The target was a BON domain-containing protein from the Parcubacteria group.

Target sequence: MPQESQLADKIIRDQELIIGPVAWEQAQKVTGLRINIQSHEVDIEGDARDVLERLVAQYEKLFGKASREVCRDAVRPLLSQVPESDVPAVLR

Starting minibinder sequence: SEEELEEQREAVKTILPILKNQAGVLDKDPNLSEKTLRIYDDIFQQSKKDILKYGKNFPEFEKAYEIVKNSKTFIDFHKAYIASQ

In silico complex, binder last:
């Protein structure tokens, strides 16, 4: 699985721990994010930085900075594995 | 506008079940971390702003709306919501 898809996967799963199944419903609304409903496999199509930024924005619509903080915490352990150019500023 | 009202209704319909679920999670698991409880409270404070602004227009949420209105923190909401069950 590509490193950038791992970021999206971790974000959605950590959001799910906090907000429940709504995390997946919100992720499905993000253009460029392909989700297999049965397996919960996640792939990014297109520019990873843009897709990840839209994913964070989707959650921020619900709970503002609290949602963003969950996203930042989710990816923090993975950032050393990903080029900075693939990481949107909102996740730094 | 009518579009804005429908968006606000949908937001409240999404937010309230989340708060109820978190209250249930806390009720069943007293060992939640301080970090998780702080996140629950941050979500509650953000949600309270929206629910108080828009939520009184939805009769199906009347009980939850009153509990949110009278709660200063997520812990307050949790206690009141569980007691109302």
């Amino acid at each position: 699985m590509p490193q950038e898809s791992q970021l999206a996967d971790k974000i959605i799963r950590d959001q799910e721990l906090i907000i429940g199944p709504v995390a997946w419903e919100q992720a499905q609304k993000v253009t460029g994010l392909r989700i297999n409903i049965q397996s919960h496999e996640v792939d990014i199509e297109g520019d990873a930085r843009d897709v990840l930024e839209r994913l964070v924005a989707q959650y921020e619509k619900l709970f503002g900075k609290a949602s963003r903080e969950v996203c930042r915490d989710a990816v923090r352990p993975l950032l050393s594995q990903v080029p900075e150019s693939d990481v949107p500023a909102v996740l730094r | 506008s009518e579009e804005e009202l429908e968006e606000q209704r949908e937001a409240v319909k999404t937010i309230l079940p989340i708060l109820k679920n978190q209250a249930g999670v806390l009720d069943k698991d007293p060992n939640l971390s301080e970090k998780t409880l702080r996140i629950y409270d941050d979500i509650f404070q953000q949600s309270k702003k929206d629910i108080l602004k828009y939520g009184k227009n939805f009769p199906e949420f009347e009980k939850a709306y009153e509990i949110v209105k009278n709660s200063k923190t997520f812990i307050d909401f949790h206690k009141a919501y569980i007691a109302s069950q």

All structures and effects on binding described here were computed, not measured.

The first mutant swapped I to K at position 43, in helix 2 of the binder. With this swap, binding was expected to decrease sharply relative to the parent sequence. Binder I43 had packed against target F63, whereas the mutant could not be placed reliably on the target. Burying a charge beside an aromatic ring was a likely cost.

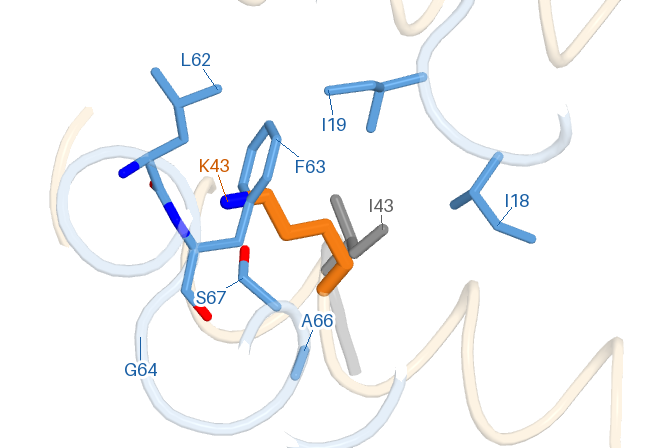
I to K at position 43, overlaid on the parent pose near target I18, I19 and F63, with the old side chain gray, the new one orange and target residues blue. Only one of the repeated predictions is pictured each time, with dashes for its possible hydrogen bonds; the text goes by what most predictions agree on, which may be fewer bonds.

The next mutant combined I to L at position 43 with S to M at position 47. Predicted binding worsened. Binder I43 had rested on target F63 and S47 had grazed it, but the mutant gave no dependable pose. Hydrophobicity alone seemed insufficient here, although the two swaps could not be separated.

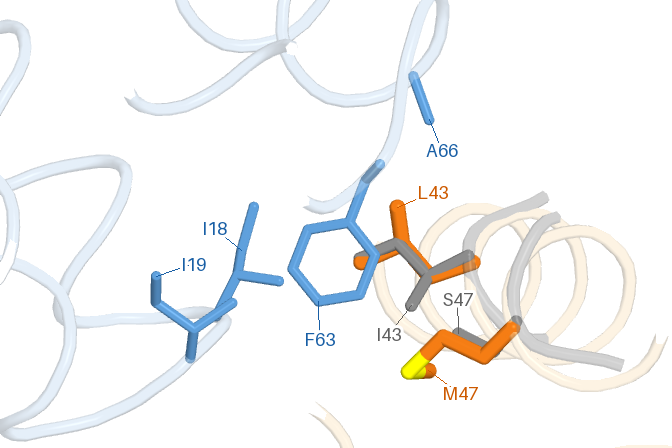
I to L at position 43 and S to M at position 47, near target F63 and A66.

Compared with the parent sequence, the binder carrying D to L at position 42 showed essentially no change in predicted affinity. Aspartate had only brushed target A66, and leucine brushed target A66 and E69, suggesting a peripheral position.

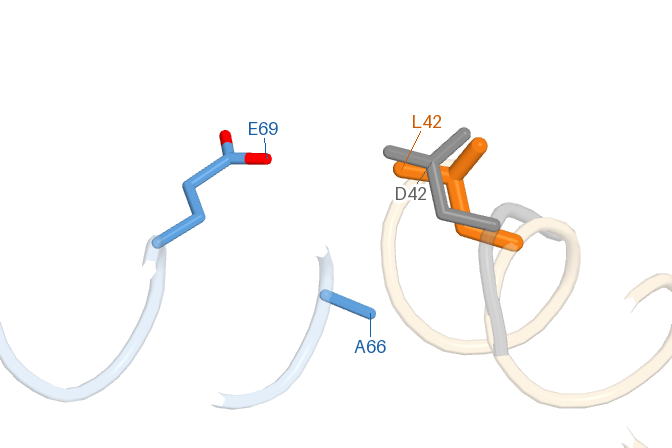
D to L at position 42, beside target A66 and E69.

After swaps of Q to M at position 22, K to H at position 35 and I to Q at position 43, the binder was predicted to hold the target far more loosely than the parent sequence did. Binder Q22, in helix 1, had hydrogen-bonded to the backbone of target I18. In helix 2, K35 had formed a salt bridge with target D73, and I43 had met target F63. No reliable pose emerged to apportion the loss.

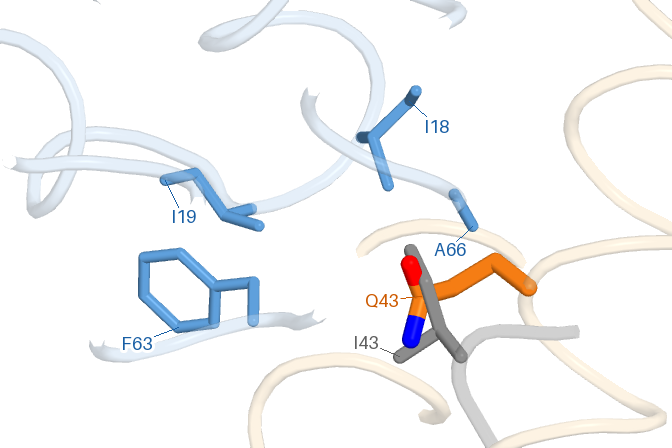
I to Q at position 43, near target I18, I19 and F63.

A mutant with I to F at position 18 and D to Y at position 42 was set against the parent sequence, and the predicted advantage went to the parent. Binder I18, in helix 1, had nestled against target I19, V22 and F63. A ring may have been too bulky there, but the mutant's placement was uncertain.

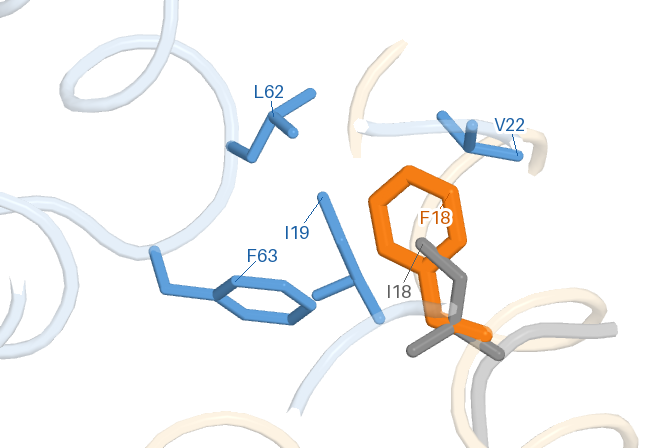
I to F at position 18, facing target I19, V22 and F63.

With K to A at position 35 and I to M at position 39, binding was expected to fall far below that of the parent sequence. Alanine could not reproduce the salt bridge to target D73, and methionine replaced a branched side chain that had lain against target I18 and V70. Either could have mattered, and no trustworthy pose was obtained.

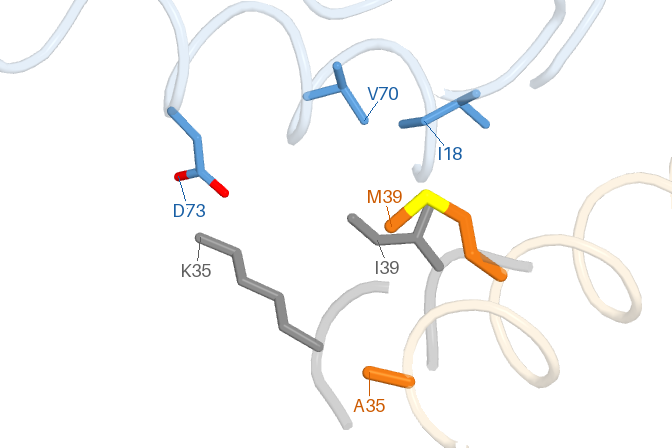
K to A at position 35 and I to M at position 39, near target I18, V70 and D73.

Modelled binding with K to R at position 35 and Y to I at position 40 held steady. Arginine preserved the salt bridge to target D73 but approached the like charge of target R76. Isoleucine scarcely reached target I18, where tyrosine had packed, while binder N21 took over the backbone hydrogen bond from Q22. Gains and losses may have cancelled, and the starting design remained the parent.

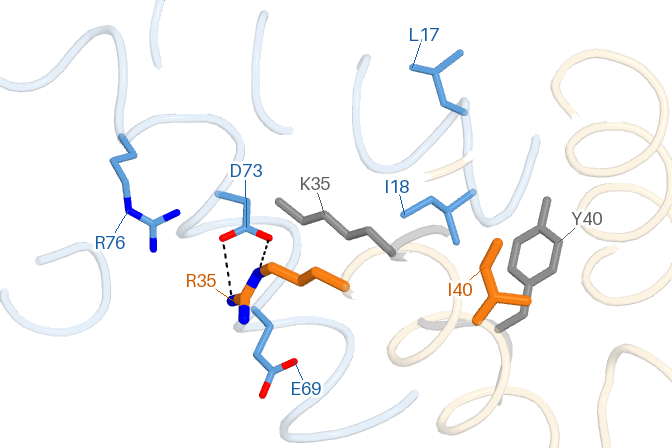
K to R at position 35 and Y to I at position 40, near target I18, D73 and R76.

Relative to the parent sequence, the binder carrying I to A at position 18 showed a large gain in predicted affinity. Alanine still met target I19 and F63 but no longer target V22. Binder T14 now packed against target V22 and L62, and binder N21 replaced Q22 in bonding to the backbone of target I18. The smaller side chain probably let helix 1 settle more snugly. This mutant became the parent sequence.

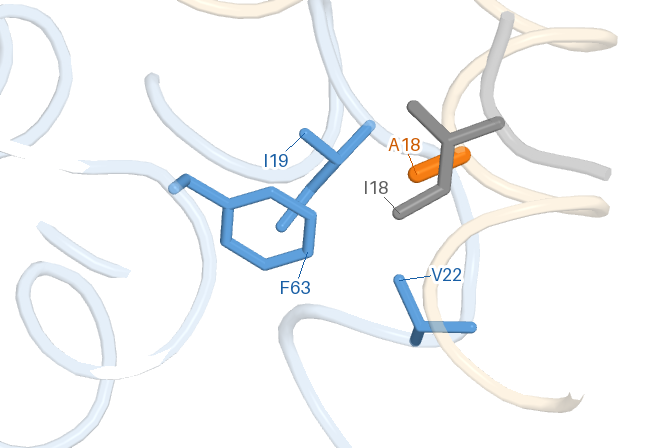
I to A at position 18, facing target I19, V22 and F63.

After K to V at position 35 and I to R at position 39, the modelled binder held the target more loosely than the parent sequence did. Valine made no stable contact, and arginine took over the salt bridge to target D73 while still touching target V70. Binder R38 lost its bridge to target E69, so moving the positive charge apparently did not preserve the surrounding network.

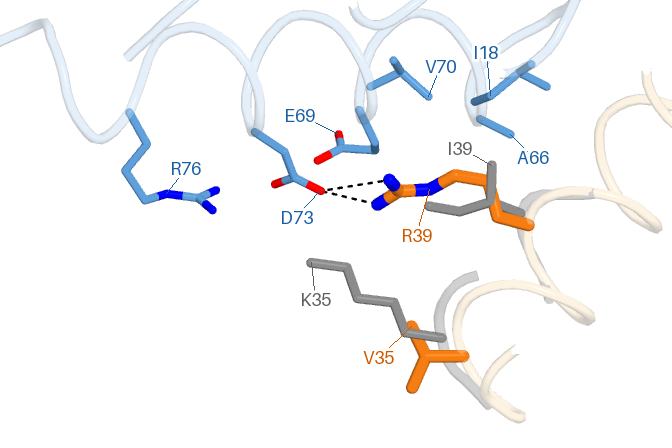
K to V at position 35 and I to R at position 39, near target E69, V70 and D73.

When A to V at position 18 and Y to F at position 40 were weighed against the parent sequence, predicted binding strongly favored the parent. Phenylalanine kept the packing on target I18. Valine reached target V22, while binder T14 lost that contact and N21 lost its bond to the backbone of target I18. Even modest bulk at position 18 seemed to restore the earlier arrangement.

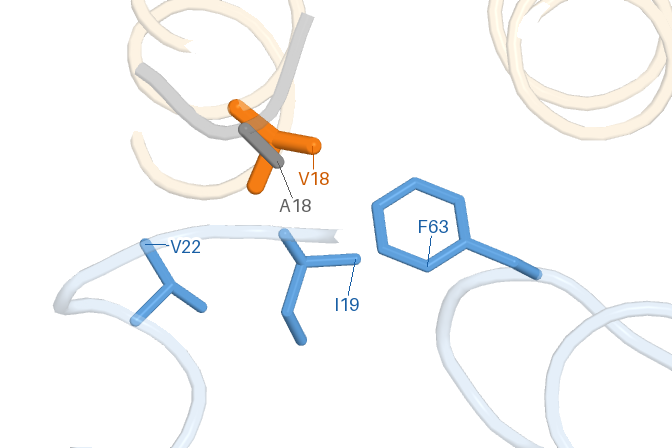
A to V at position 18, facing target I19, V22 and F63.

Once A to F at position 18 and Y to W at position 40 were introduced, binding was expected to drop steeply from that of the parent sequence. Phenylalanine met target I19 and F63, and tryptophan hydrogen-bonded to the backbone of target I18. However, binder T14 lost its packing on target V22 and L62, again consistent with crowding at position 18.

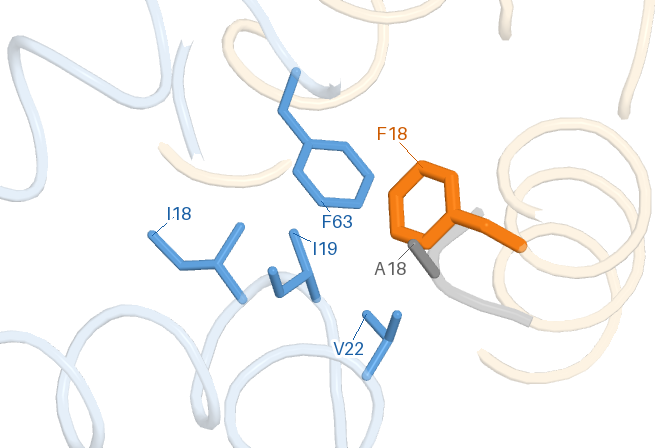
A to F at position 18, near target I19, V22 and F63.

Predicted binding with A to F at position 11, T to H at position 14 and I to F at position 15 worsened greatly. In helix 1, the phenylalanines turned glancing contacts around target L62 and F63 into packing, and histidine added a hydrogen bond to target Q26. These contacts did not explain the loss.

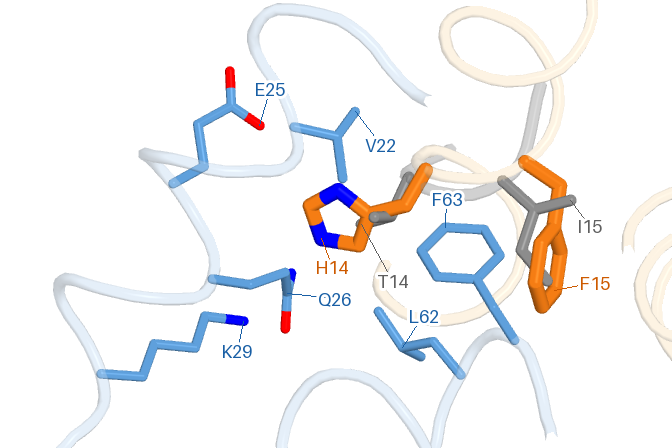
T to H at position 14 and I to F at position 15, near target V22, Q26, L62 and F63.

Compared with the parent sequence, the mutant carrying I to K at position 39, D to N at position 42 and Q to E at position 46 showed a large loss of computed affinity. Lysine paired with target D73, but binder K35 and R38 lost their salt bridges, perhaps through crowding of positive charges. Asparagine only skimmed target A66, while glutamate stayed against target F63 and G64, where a charge may have been unfavorable.

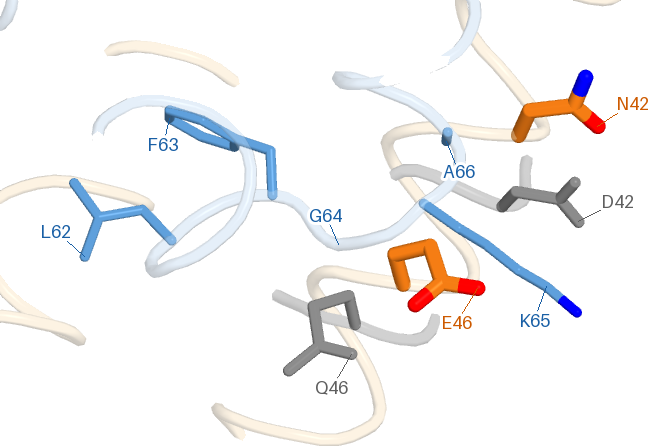
D to N at position 42 and Q to E at position 46, near target F63, G64 and A66.

After A to G at position 11, I to Y at position 15 and N to D at position 21, the binder was expected to grip far more weakly than the parent sequence. Aspartate could not donate the hydrogen bonds that asparagine had made to the backbone of target L17 and I18. Glycine lost a light contact with target L62 and may have destabilized helix 1. A new bond from tyrosine to the backbone of target L62 evidently did not compensate.

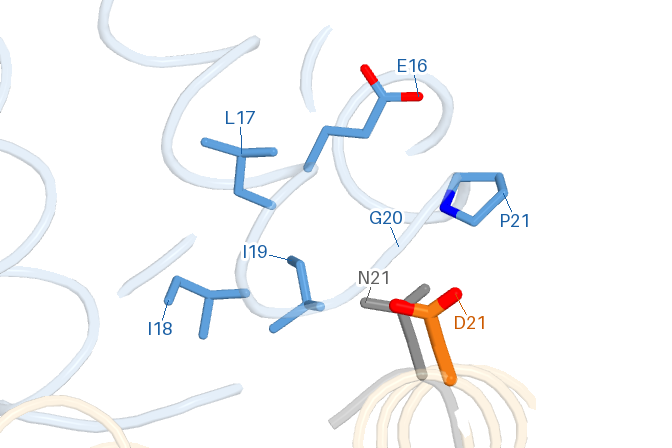
N to D at position 21, beside target L17, I18, I19 and G20.

Between the parent sequence and a mutant with R to S at position 38, I to D at position 39 and Y to D at position 40, the parent had a wide predicted advantage. The original residues had supplied a salt bridge to target E69 and packing on target V70 and I18. No convincing pose was found, plausibly because aspartates suited neither that nonpolar patch nor its acidic neighbors.

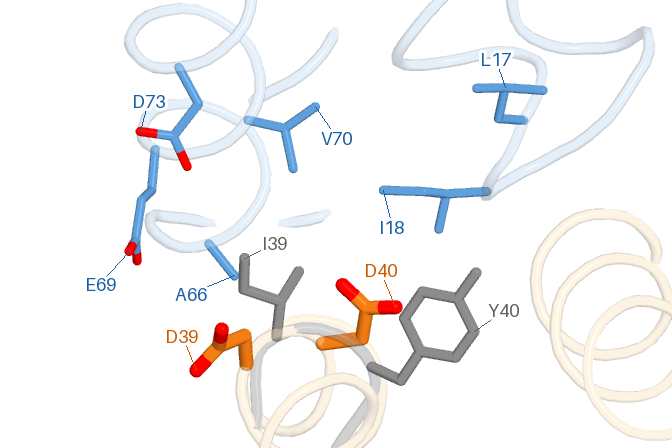
I to D at position 39 and Y to D at position 40, overlaid on the parent pose near target I18, E69, V70 and D73.

With I to Q at position 15, N to Y at position 21 and Q to H at position 46, binding was expected to increase relative to the parent sequence. Tyrosine traded asparagine's backbone hydrogen bonds for broader packing across target I18, I19, G20 and P21. Binder Q15 and H46 gained hydrogen bonds to the backbone of target L62 and K61, respectively, and binder T14 gained one to target Q26. No single swap could be credited, and all three were carried forward.

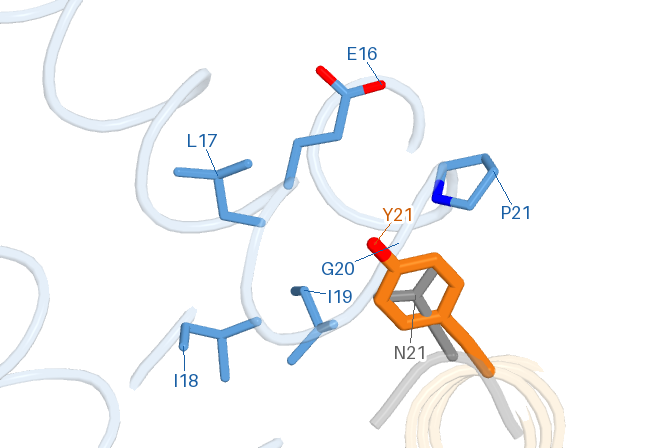
N to Y at position 21, beside target I18, I19, G20 and P21.

Computed binding with P to E at position 17 and Y to F at position 21 improved. Glutamate packed against target V22, which proline had hardly reached, despite the like charge of target E25 nearby. Removing proline may also have steadied helix 1. Phenylalanine kept tyrosine's packing, suggesting that the hydroxyl was dispensable. Both swaps entered the parent sequence.

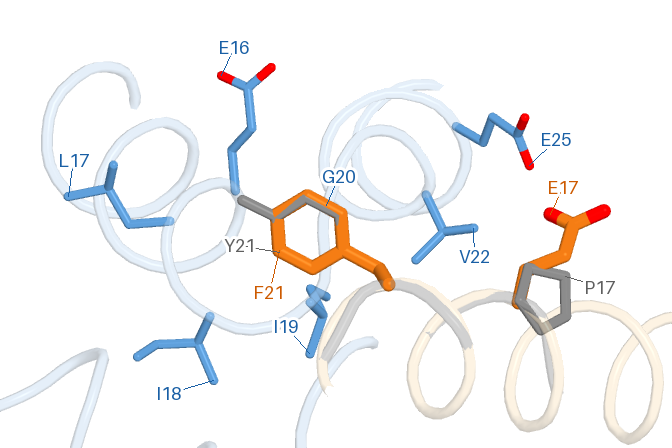
P to E at position 17 and Y to F at position 21, near target I19, G20, V22 and E25.

Relative to the parent sequence, the binder carrying K to Y at position 35 and H to V at position 46 showed about the same predicted affinity. Tyrosine replaced the salt bridge to target D73 with a hydrogen bond. Valine lost the bond to target K61 but remained against target F63 and G64, which may have sufficed. Neither swap was kept.

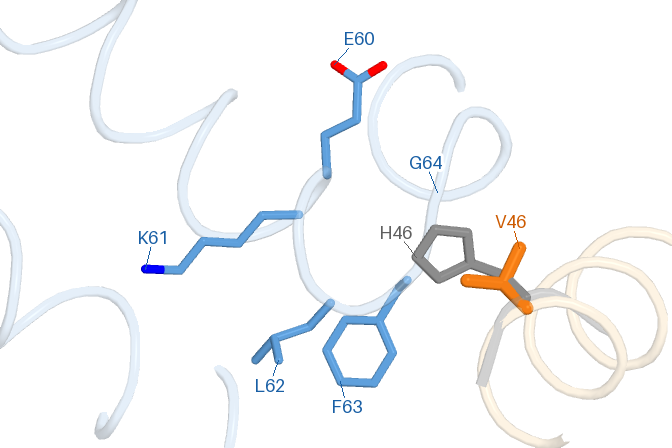
H to V at position 46, near target K61, F63 and G64.

After A to Y at position 18 and Y to L at position 40, the binder was predicted to hold on much more loosely than the parent sequence. Tyrosine still met target I19 and F63, but binder T14 lost its bond to target Q26. Target I18 lost its packing with binder F21 and was only grazed by leucine. Bulk at position 18 was again a likely contributor.

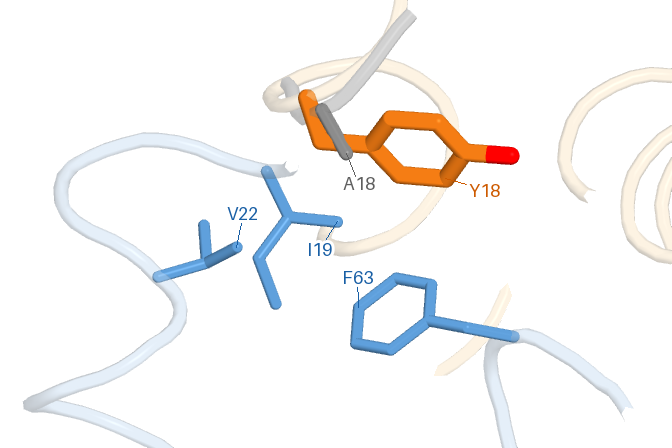
A to Y at position 18, facing target I19, V22 and F63.

The best design overall carried Q15, E17, A18, F21 and H46 and was predicted to bind far better than the start.

Final sequence: SEEELEEQREAVKTQLEALKFQAGVLDKDPNLSEKTLRIYDDIFQHSKKDILKYGKNFPEFEKAYEIVKNSKTFIDFHKAYIASQ

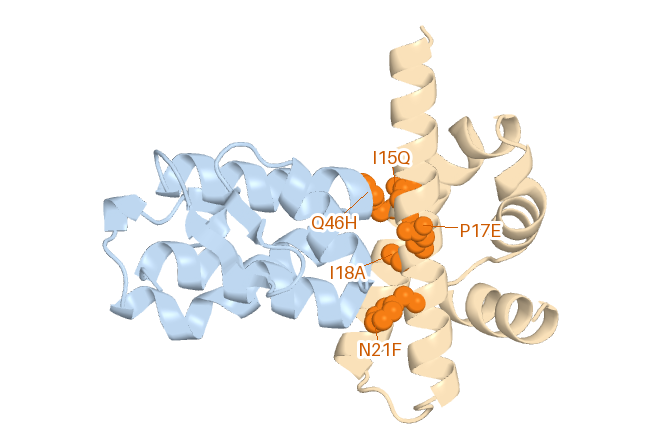
The final complex, with the target pale blue, the binder pale orange and side chains that differ from the start as orange spheres.

Overall, the predictions favored a binder that covered target I18, I19, V22 and F63 closely and hydrogen-bonded to the backbone nearby. On binder helix 1, the clearest preference was for a small side chain, alanine, at position 18. An aromatic ring at 21, glutamine at 15 and glutamate in place of proline at 17 were favored within combined swaps, while T14 and Q22 supplied hydrogen bonds. On helix 2, the predictions favored isoleucine at 39 and 43, a partner for target D73 at 35 (lysine, arginine or tyrosine), and an uncharged residue at 46 against target F63 and G64. Binder Y40 covered target I18, although isoleucine was tolerated there in one pairing.

The predictions argued most directly against bulk at position 18 and lysine at 43. Charges at 39, aspartate at 21 or 40, and clustered large rings at 11, 14 and 15 also accompanied weaker predicted binding, though only in mutants carrying several swaps.